Mutating a minibinder against a betaproteobacterial PIN domain

The site on this PIN domain-containing protein from Betaproteobacteria posed a problem of mixed chemistry. Aromatic and small nonpolar side chains lay beside exposed backbone and charged groups, so a binder had to cover greasy surface while satisfying its polar neighbours.

Target sequence: MRLVLDTNIVMDMLHFANPHTQPIRAAIASGAVQCFTDADCLAELERVTGYPAFGLDAAARAALLAEYRAFALRCDAPPGEDEKAYGLPRCRDADDQKFLILGARCAADLLVTRDKLLLKLARHRHKPPPYAILTAEAARARLPSQDAATDIV

Starting binder, 68 residues: QNYNNPILKKIMEKAKKKLEKAKKKKGGPLTDKEAEKVAEKFLEKQKDLIPKWFREDMKEEIKELNKQ

Predicted structure:
Amino acid sequence: MRLVLDTNIVMDMLHFANPHTQPIRAAIASGAVQCFTDADCLAELERVTGYPAFGLDAAARAALLAEYRAFALRCDAPPGEDEKAYGLPRCRDADDQKFLILGARCAADLLVTRDKLLLKLARHRHKPPPYAILTAEAARARLPSQDAATDIV
Amino acid sequence: QNYNNPILKKIMEKAKKKLEKAKKKKGGPLTDKEAEKVAEKFLEKQKDLIPKWFREDMKEEIKELNKQ
Repeated sequence: MRLVLDTNIVMDMLHFANPHTQPIRAAIASGAVQCFTDADCLAELERVTGYPAFGLDAAARAALLAEYRAFALRCDAPPGEDEKAYGLPRCRDADDQKFLILGARCAADLLVTRDKLLLKLARHRHKPPPYAILTAEAARARLPSQDAATDIV
Repeated sequence: QNYNNPILKKIMEKAKKKLEKAKKKKGGPLTDKEAEKVAEKFLEKQKDLIPKWFREDMKEEIKELNKQ
């Protein structure tokens, strides 16, 4: 199973330790699912972790970024990528379009977000994305069973 | 969300004061729509401190403060 995480989910998971994100964090850590990122999504996480409201000092910010880089796999844009060829819906928040594009590029099964505008695009009439868009709570039901991850034949 | 860090705590205290000031100016309790307008105006001034998606979260939290 291949995931893309919106920046708000990364912060919920790694900064706020929100209970709804912890099953996803465990599934990534066990290798039961793969999480993907790219240069643009990492750059946004770098910007977001720098906002004073989160109260991250330099060491805590570096540790958060290092953890995300350690578990997320890179799927960067190839030279000459034609974003229009993916046939994706347009998000009203232009800053969120990169997650839709990454999801198509990495053949994601799921984009996890709290953003209502992104969640709404899952049911886009003309250009539904080729993956599900869910909250962390809803995504929990899609995770592989831990029994399957530990099953020895 | 956990709003225990000192910066977020101070911002939420200021938001509460903005709601109380608006109630006094109106002479009565704020509707949800009035509280939302107060929250949006206040949080826009915090845009250098708080990313847009988190300001949306905080807007909902400020609306809940108004119901108290």

The structures, and every gain, loss or lack of change described here, were estimated by computation rather than measured.

The starting binder, which was the first working design, met target P52 and A53 with the beginning of helix 1 and the end of helix 2. The following loop and helix 3 reached target F16, Y51, F54 and R114.

1. The first design mutated I to V at position 7, L to E at 8, K to E at 17 and L to K at 49. Binder I7 and L49 had touched target P52 and A53, L8 had touched A53, and K17 had no lasting contact. Binding was predicted to weaken greatly, and no reliable complex emerged. Charges beside a nonpolar patch may have been costly, but no mutation could be singled out.

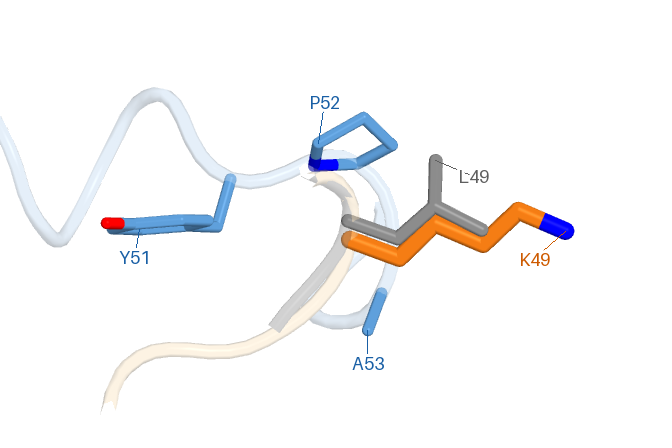
L to K at position 49 near target Y51, P52 and A53, with the old side chain gray, the new one orange and the target blue. Only one of the repeated predictions is pictured each time, with dashes for its possible hydrogen bonds; the text counts only contacts that most of the models share.

2. Helix 1 received I to V at position 7, L to A at 8 and K to E at 10. I7 had rested against target P52 and A53, L8 against A53, and K10 had no regular partner. The combination was predicted to strengthen binding and became the working design. V7 kept both contacts, A8 only grazed A53, binder N5 reached target G55, and binder F54 reached target A53. Smaller side chains may have let the helix sit closer, though the credit could not be divided.

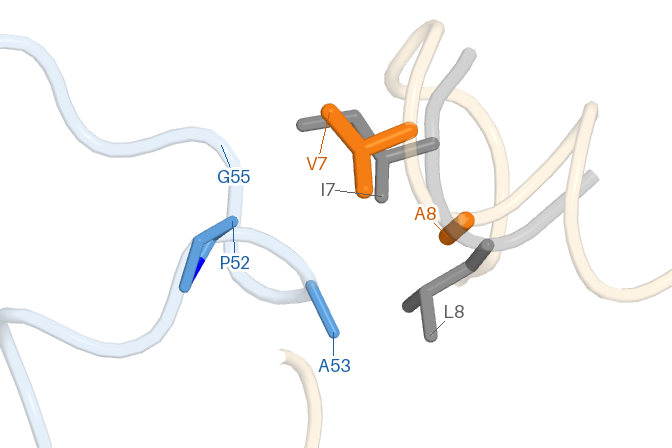
I to V at position 7 and L to A at 8, beside target P52, A53 and G55.

3. V to F at position 7 replaced the valine lying against target P52 and A53. A large weakening of binding was predicted. The phenylalanine touched the same residues, so the contacts did not explain the loss; its ring may have been too bulky for a good fit.

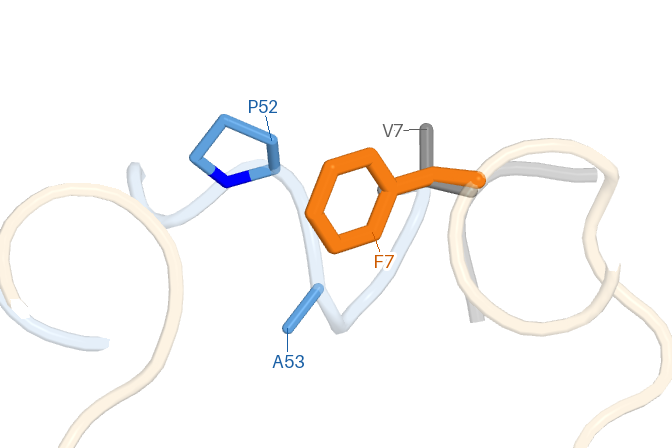
V to F at position 7, beside target P52 and A53.

4. This design combined N to H at position 5, A to F at 8 and L to Q at 49. N5 had hydrogen-bonded to the target A53 backbone and touched G55, A8 had grazed A53, and L49 had met P52 and bonded backbone to backbone with A53. Binding was predicted to weaken sharply, with no dependable placement of the binder. Crowding around A53 or the loss of nonpolar leucine could have been responsible.

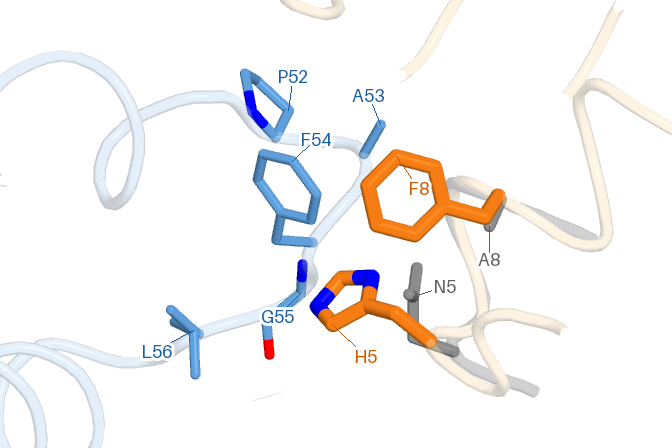
N to H at position 5 and A to F at 8, overlaid on the working pose near target P52, A53, F54 and G55.

5. P to L at position 51 changed the loop proline that lay against target Y51 and F54. This alone was predicted to weaken binding greatly, leaving the binding mode uncertain. Leucine is also nonpolar, so proline probably contributed something more, such as a fixed backbone turn or a compact ring suited to aromatic faces.

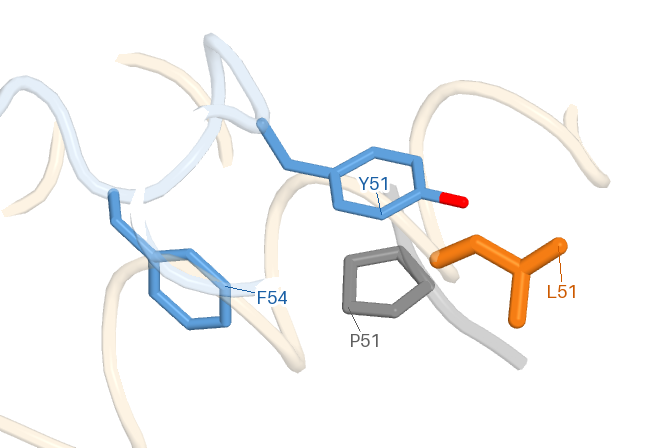
P to L at position 51, overlaid on the working pose near target Y51 and F54.

6. The mutations were Q to S at position 1, D to Q at 48 and F to L at 54. Q1 had brushed target D12, F16, N18 and R114, D48 had brushed Y51 and P52, and binder F54 had contacted target F16, A53 and F54. Together they were predicted to weaken binding. S1 had no persistent contact, Q48 behaved like the aspartate, and L54 kept both target phenylalanines, but L54 and V7 each lost A53. The missing aromatic ring was a plausible cause, not tested alone.

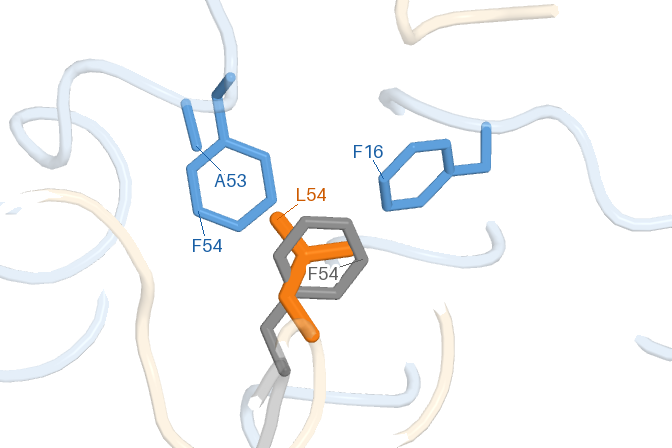
F to L at binder position 54, among target F16, A53 and F54.

7. P to E at position 51 again replaced the proline against target Y51 and F54. Binding was predicted to weaken severely, and the complex could not be modelled reliably. Like leucine, glutamate probably loosened the turn, and it also brought a charge to an aromatic surface.

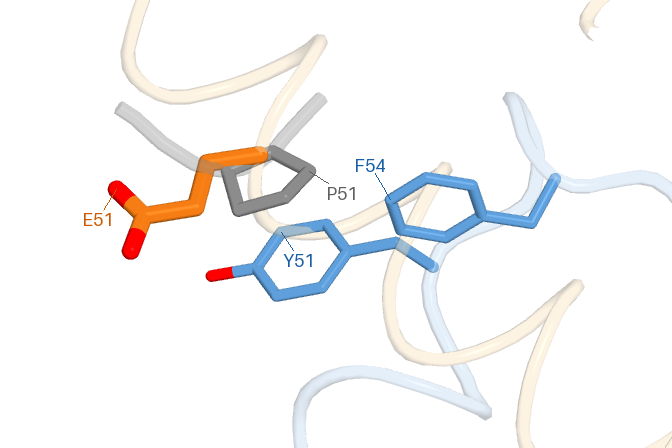
P to E at position 51, overlaid on the working pose near target Y51 and F54.

8. N to S at position 5 altered the loop residue that bonded to the target A53 backbone and touched G55. The mutation was predicted to strengthen binding and was carried forward. Serine kept the hydrogen bond and gave up G55, while binder P51 gained target V48. The shorter side chain may have made the same bond with less crowding.

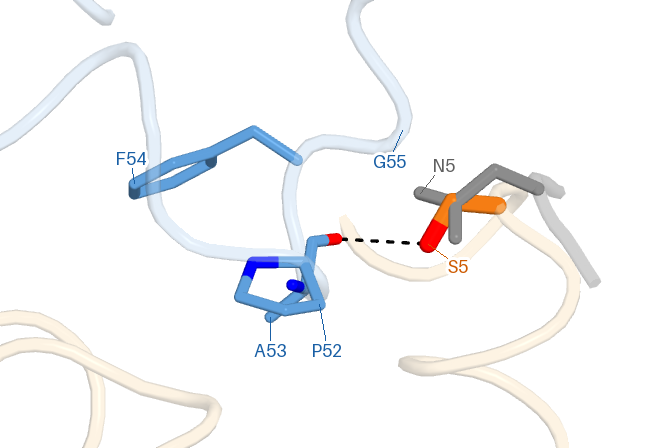
N to S at position 5, beside target P52, A53, F54 and G55.

9. V to L at position 7 enlarged the side chain facing target P52 and A53. Weaker binding was predicted. Leucine kept only P52, although binder N4 gained contact with target F16 and a hydrogen bond to the H15 backbone. Together with the phenylalanine result, this suggested that compact valine fitted the patch better than larger side chains.

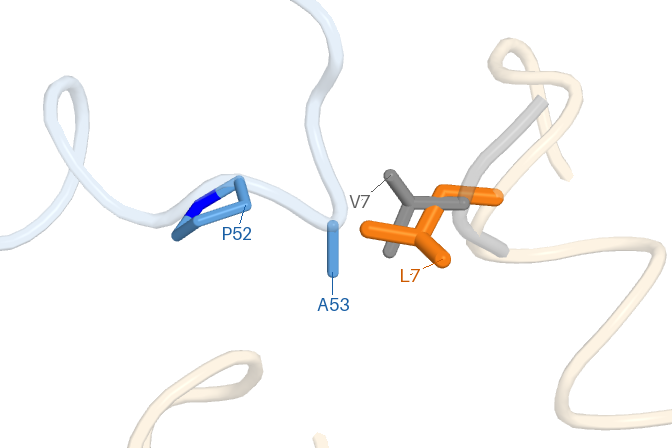
V to L at position 7, beside target P52 and A53.

10. This design carried V to W at position 7, D to E at 48, L to V at 49 and P to E at 51. V7 and L49 had met target P52 and A53, D48 had grazed Y51 and P52, and P51 had touched V48, Y51 and F54. The set was predicted to weaken binding greatly and gave no trustworthy complex. Glutamate at 51 and extra bulk at 7 had each been unfavorable before, so either might have sufficed.

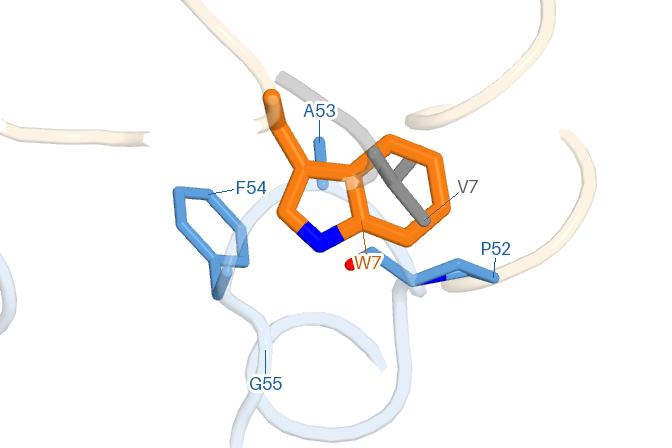
V to W at position 7, overlaid on the working pose near target P52, A53, F54 and G55.

11. Next came N to Q at position 2, D to K at 48, P to M at 51 and K to Y at 52. N2 had touched target F16, D48 had grazed Y51 and P52, P51 had met V48, Y51 and F54, and K52 had formed a salt bridge with D93. Much weaker binding was predicted, without a clear binding mode. Losing the proline was the likeliest cause, though tyrosine also removed the charge needed for the salt bridge.

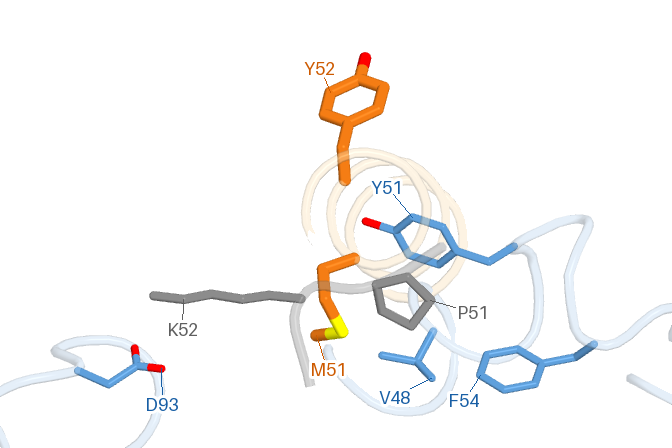
P to M at position 51 and K to Y at 52, overlaid on the working pose near target V48, Y51, F54 and D93.

12. I to A at position 50 shortened a loop side chain resting on target A53. It was predicted to strengthen binding and joined the working design. Alanine only skimmed target Y51 and A53, and binder P51 and W53 both lost target V48. The contacts therefore did not explain the gain; perhaps the loop settled more easily without isoleucine.

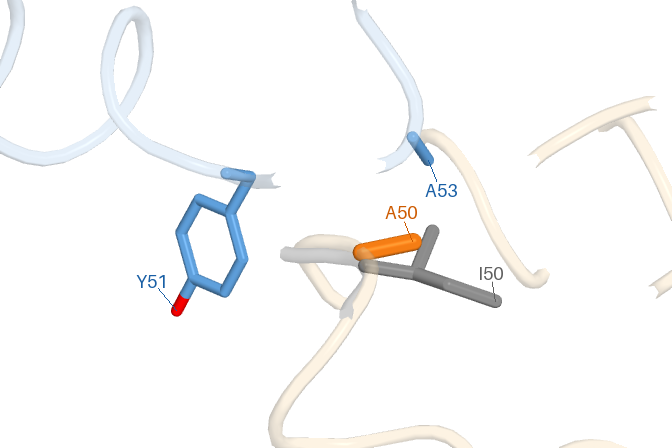
I to A at position 50, beside target Y51 and A53.

13. The mutations were Q to G at position 1, Y to F at 3, E to K at 13 and K to R at 67, in the opening loop and helices 1 and 3. None of these residues had consistently touched the target in the working design. Binding was predicted to strengthen, and all four were kept. The replacements made no lasting contact either, so any benefit was presumably indirect, through the binder's fold or charge.

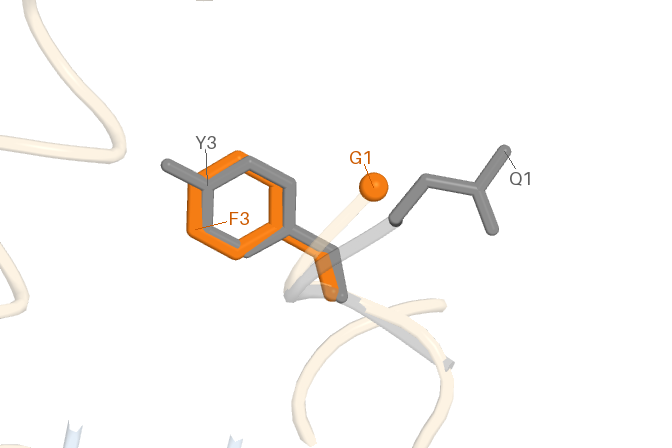
Q to G at position 1 and Y to F at 3, with no target residue close enough to be drawn.

14. A to V at position 50 enlarged the alanine that skimmed target Y51 and A53. Predicted binding was essentially unchanged, and alanine was retained. Valine sat against A53, and binder W53 regained target V48. The position apparently had room for valine but gained nothing from the added contact.

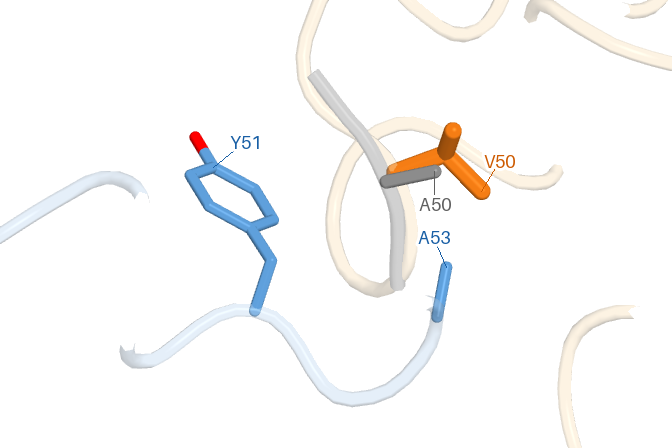
A to V at position 50, beside target Y51 and A53.

15. W to N at position 53 replaced the helix 3 tryptophan that contacted target N8, M11, F54 and R114. The mutation was predicted to weaken binding drastically, and no credible complex remained. Small, polar asparagine probably could not cover the surface that the broad indole ring had spanned.

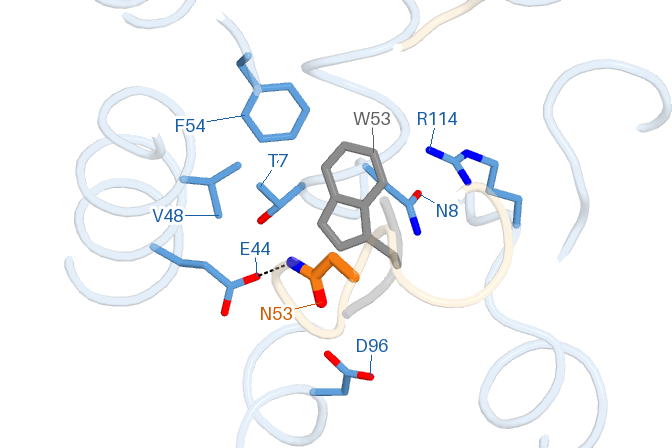
W to N at position 53, near target N8, V48, F54 and R114.

16. This design joined N to D at position 2, A to L at 8 and F to N at 54. N2 had touched target F16, A8 had grazed A53, and binder F54 had met target F16, A53 and F54. Binding was predicted to weaken greatly, with the binder's placement unresolved. Leucine at 8 had been tolerated in the starting binder, which cast more suspicion on the lost aromatic ring or the new charge beside F16.

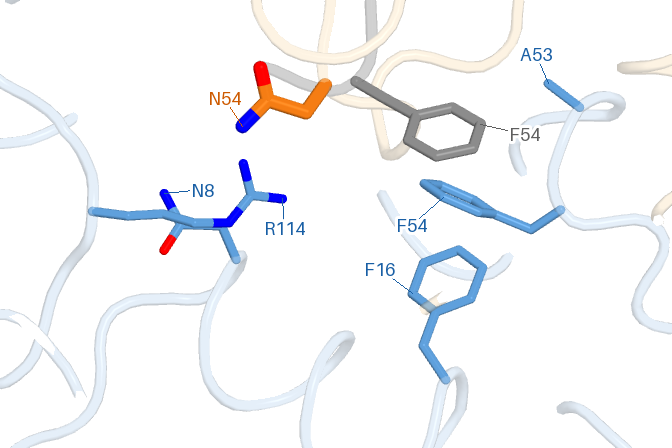
F to N at binder position 54, overlaid on the working pose near target F16, A53 and F54.

17. N to D at position 2 was combined with P to K at 51 and D to E at 57. N2 had touched target F16, P51 had lain against Y51 and F54, and D57 had formed a salt bridge with R114. A steep weakening of binding was predicted, and no reliable structure resulted. The loss of proline could account for this, leaving the other mutations' effects unknown.

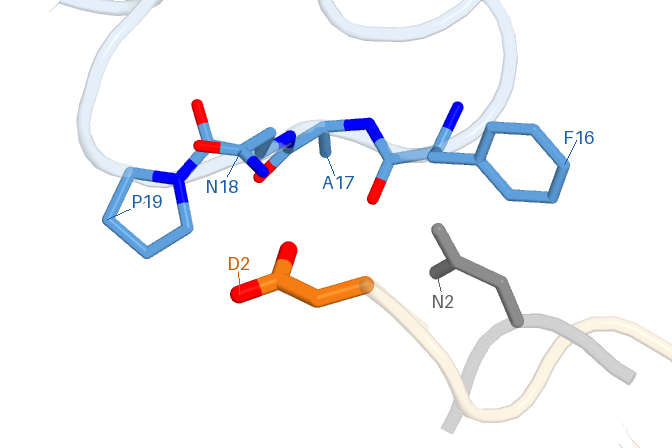
N to D at position 2, overlaid on the working pose near target F16, A17, N18 and P19.

Design 13 was the best overall, with a confidently modelled interface and much stronger predicted binding than the start. It accumulated the mutations of designs 2, 8, 12 and 13.

Final binder: GNFNSPVAKEIMKKAKKKLEKAKKKKGGPLTDKEAEKVAEKFLEKQKDLAPKWFREDMKEEIKELNRQ

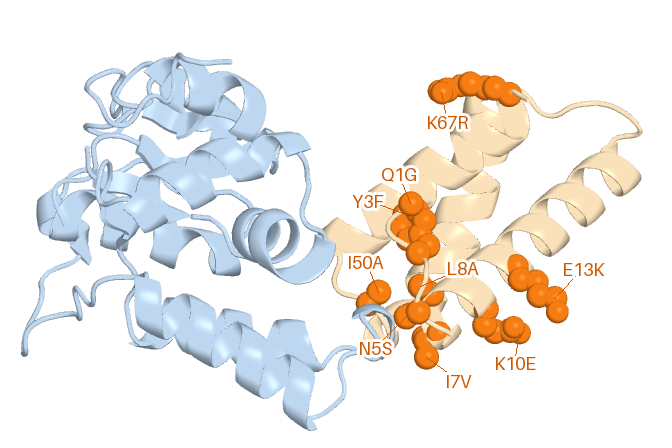
The final complex, with the target pale blue, the binder pale orange and side chains that differ from the start as orange spheres.

Around target P52 and A53, the predictions favored compact binder residues: serine at 5 bonding to the A53 backbone, valine at 7, and alanine or valine at 50. Alanine at 8 and leucine at 49, whose backbone also bonded to A53, belonged to this arrangement but were never varied alone.

At the aromatic surface, the predictions favored proline at binder position 51 against target Y51 and F54, and tryptophan at 53 across target N8, M11, F54 and R114. Less direct evidence supported phenylalanine at 54 against target F16 and F54, asparagine at 2 beside F16, and aspartate at 57 paired with R114. They argued against enlarging valine 7, replacing proline 51 or trading tryptophan 53 for a small polar residue, and they did not reliably reward extra contacts.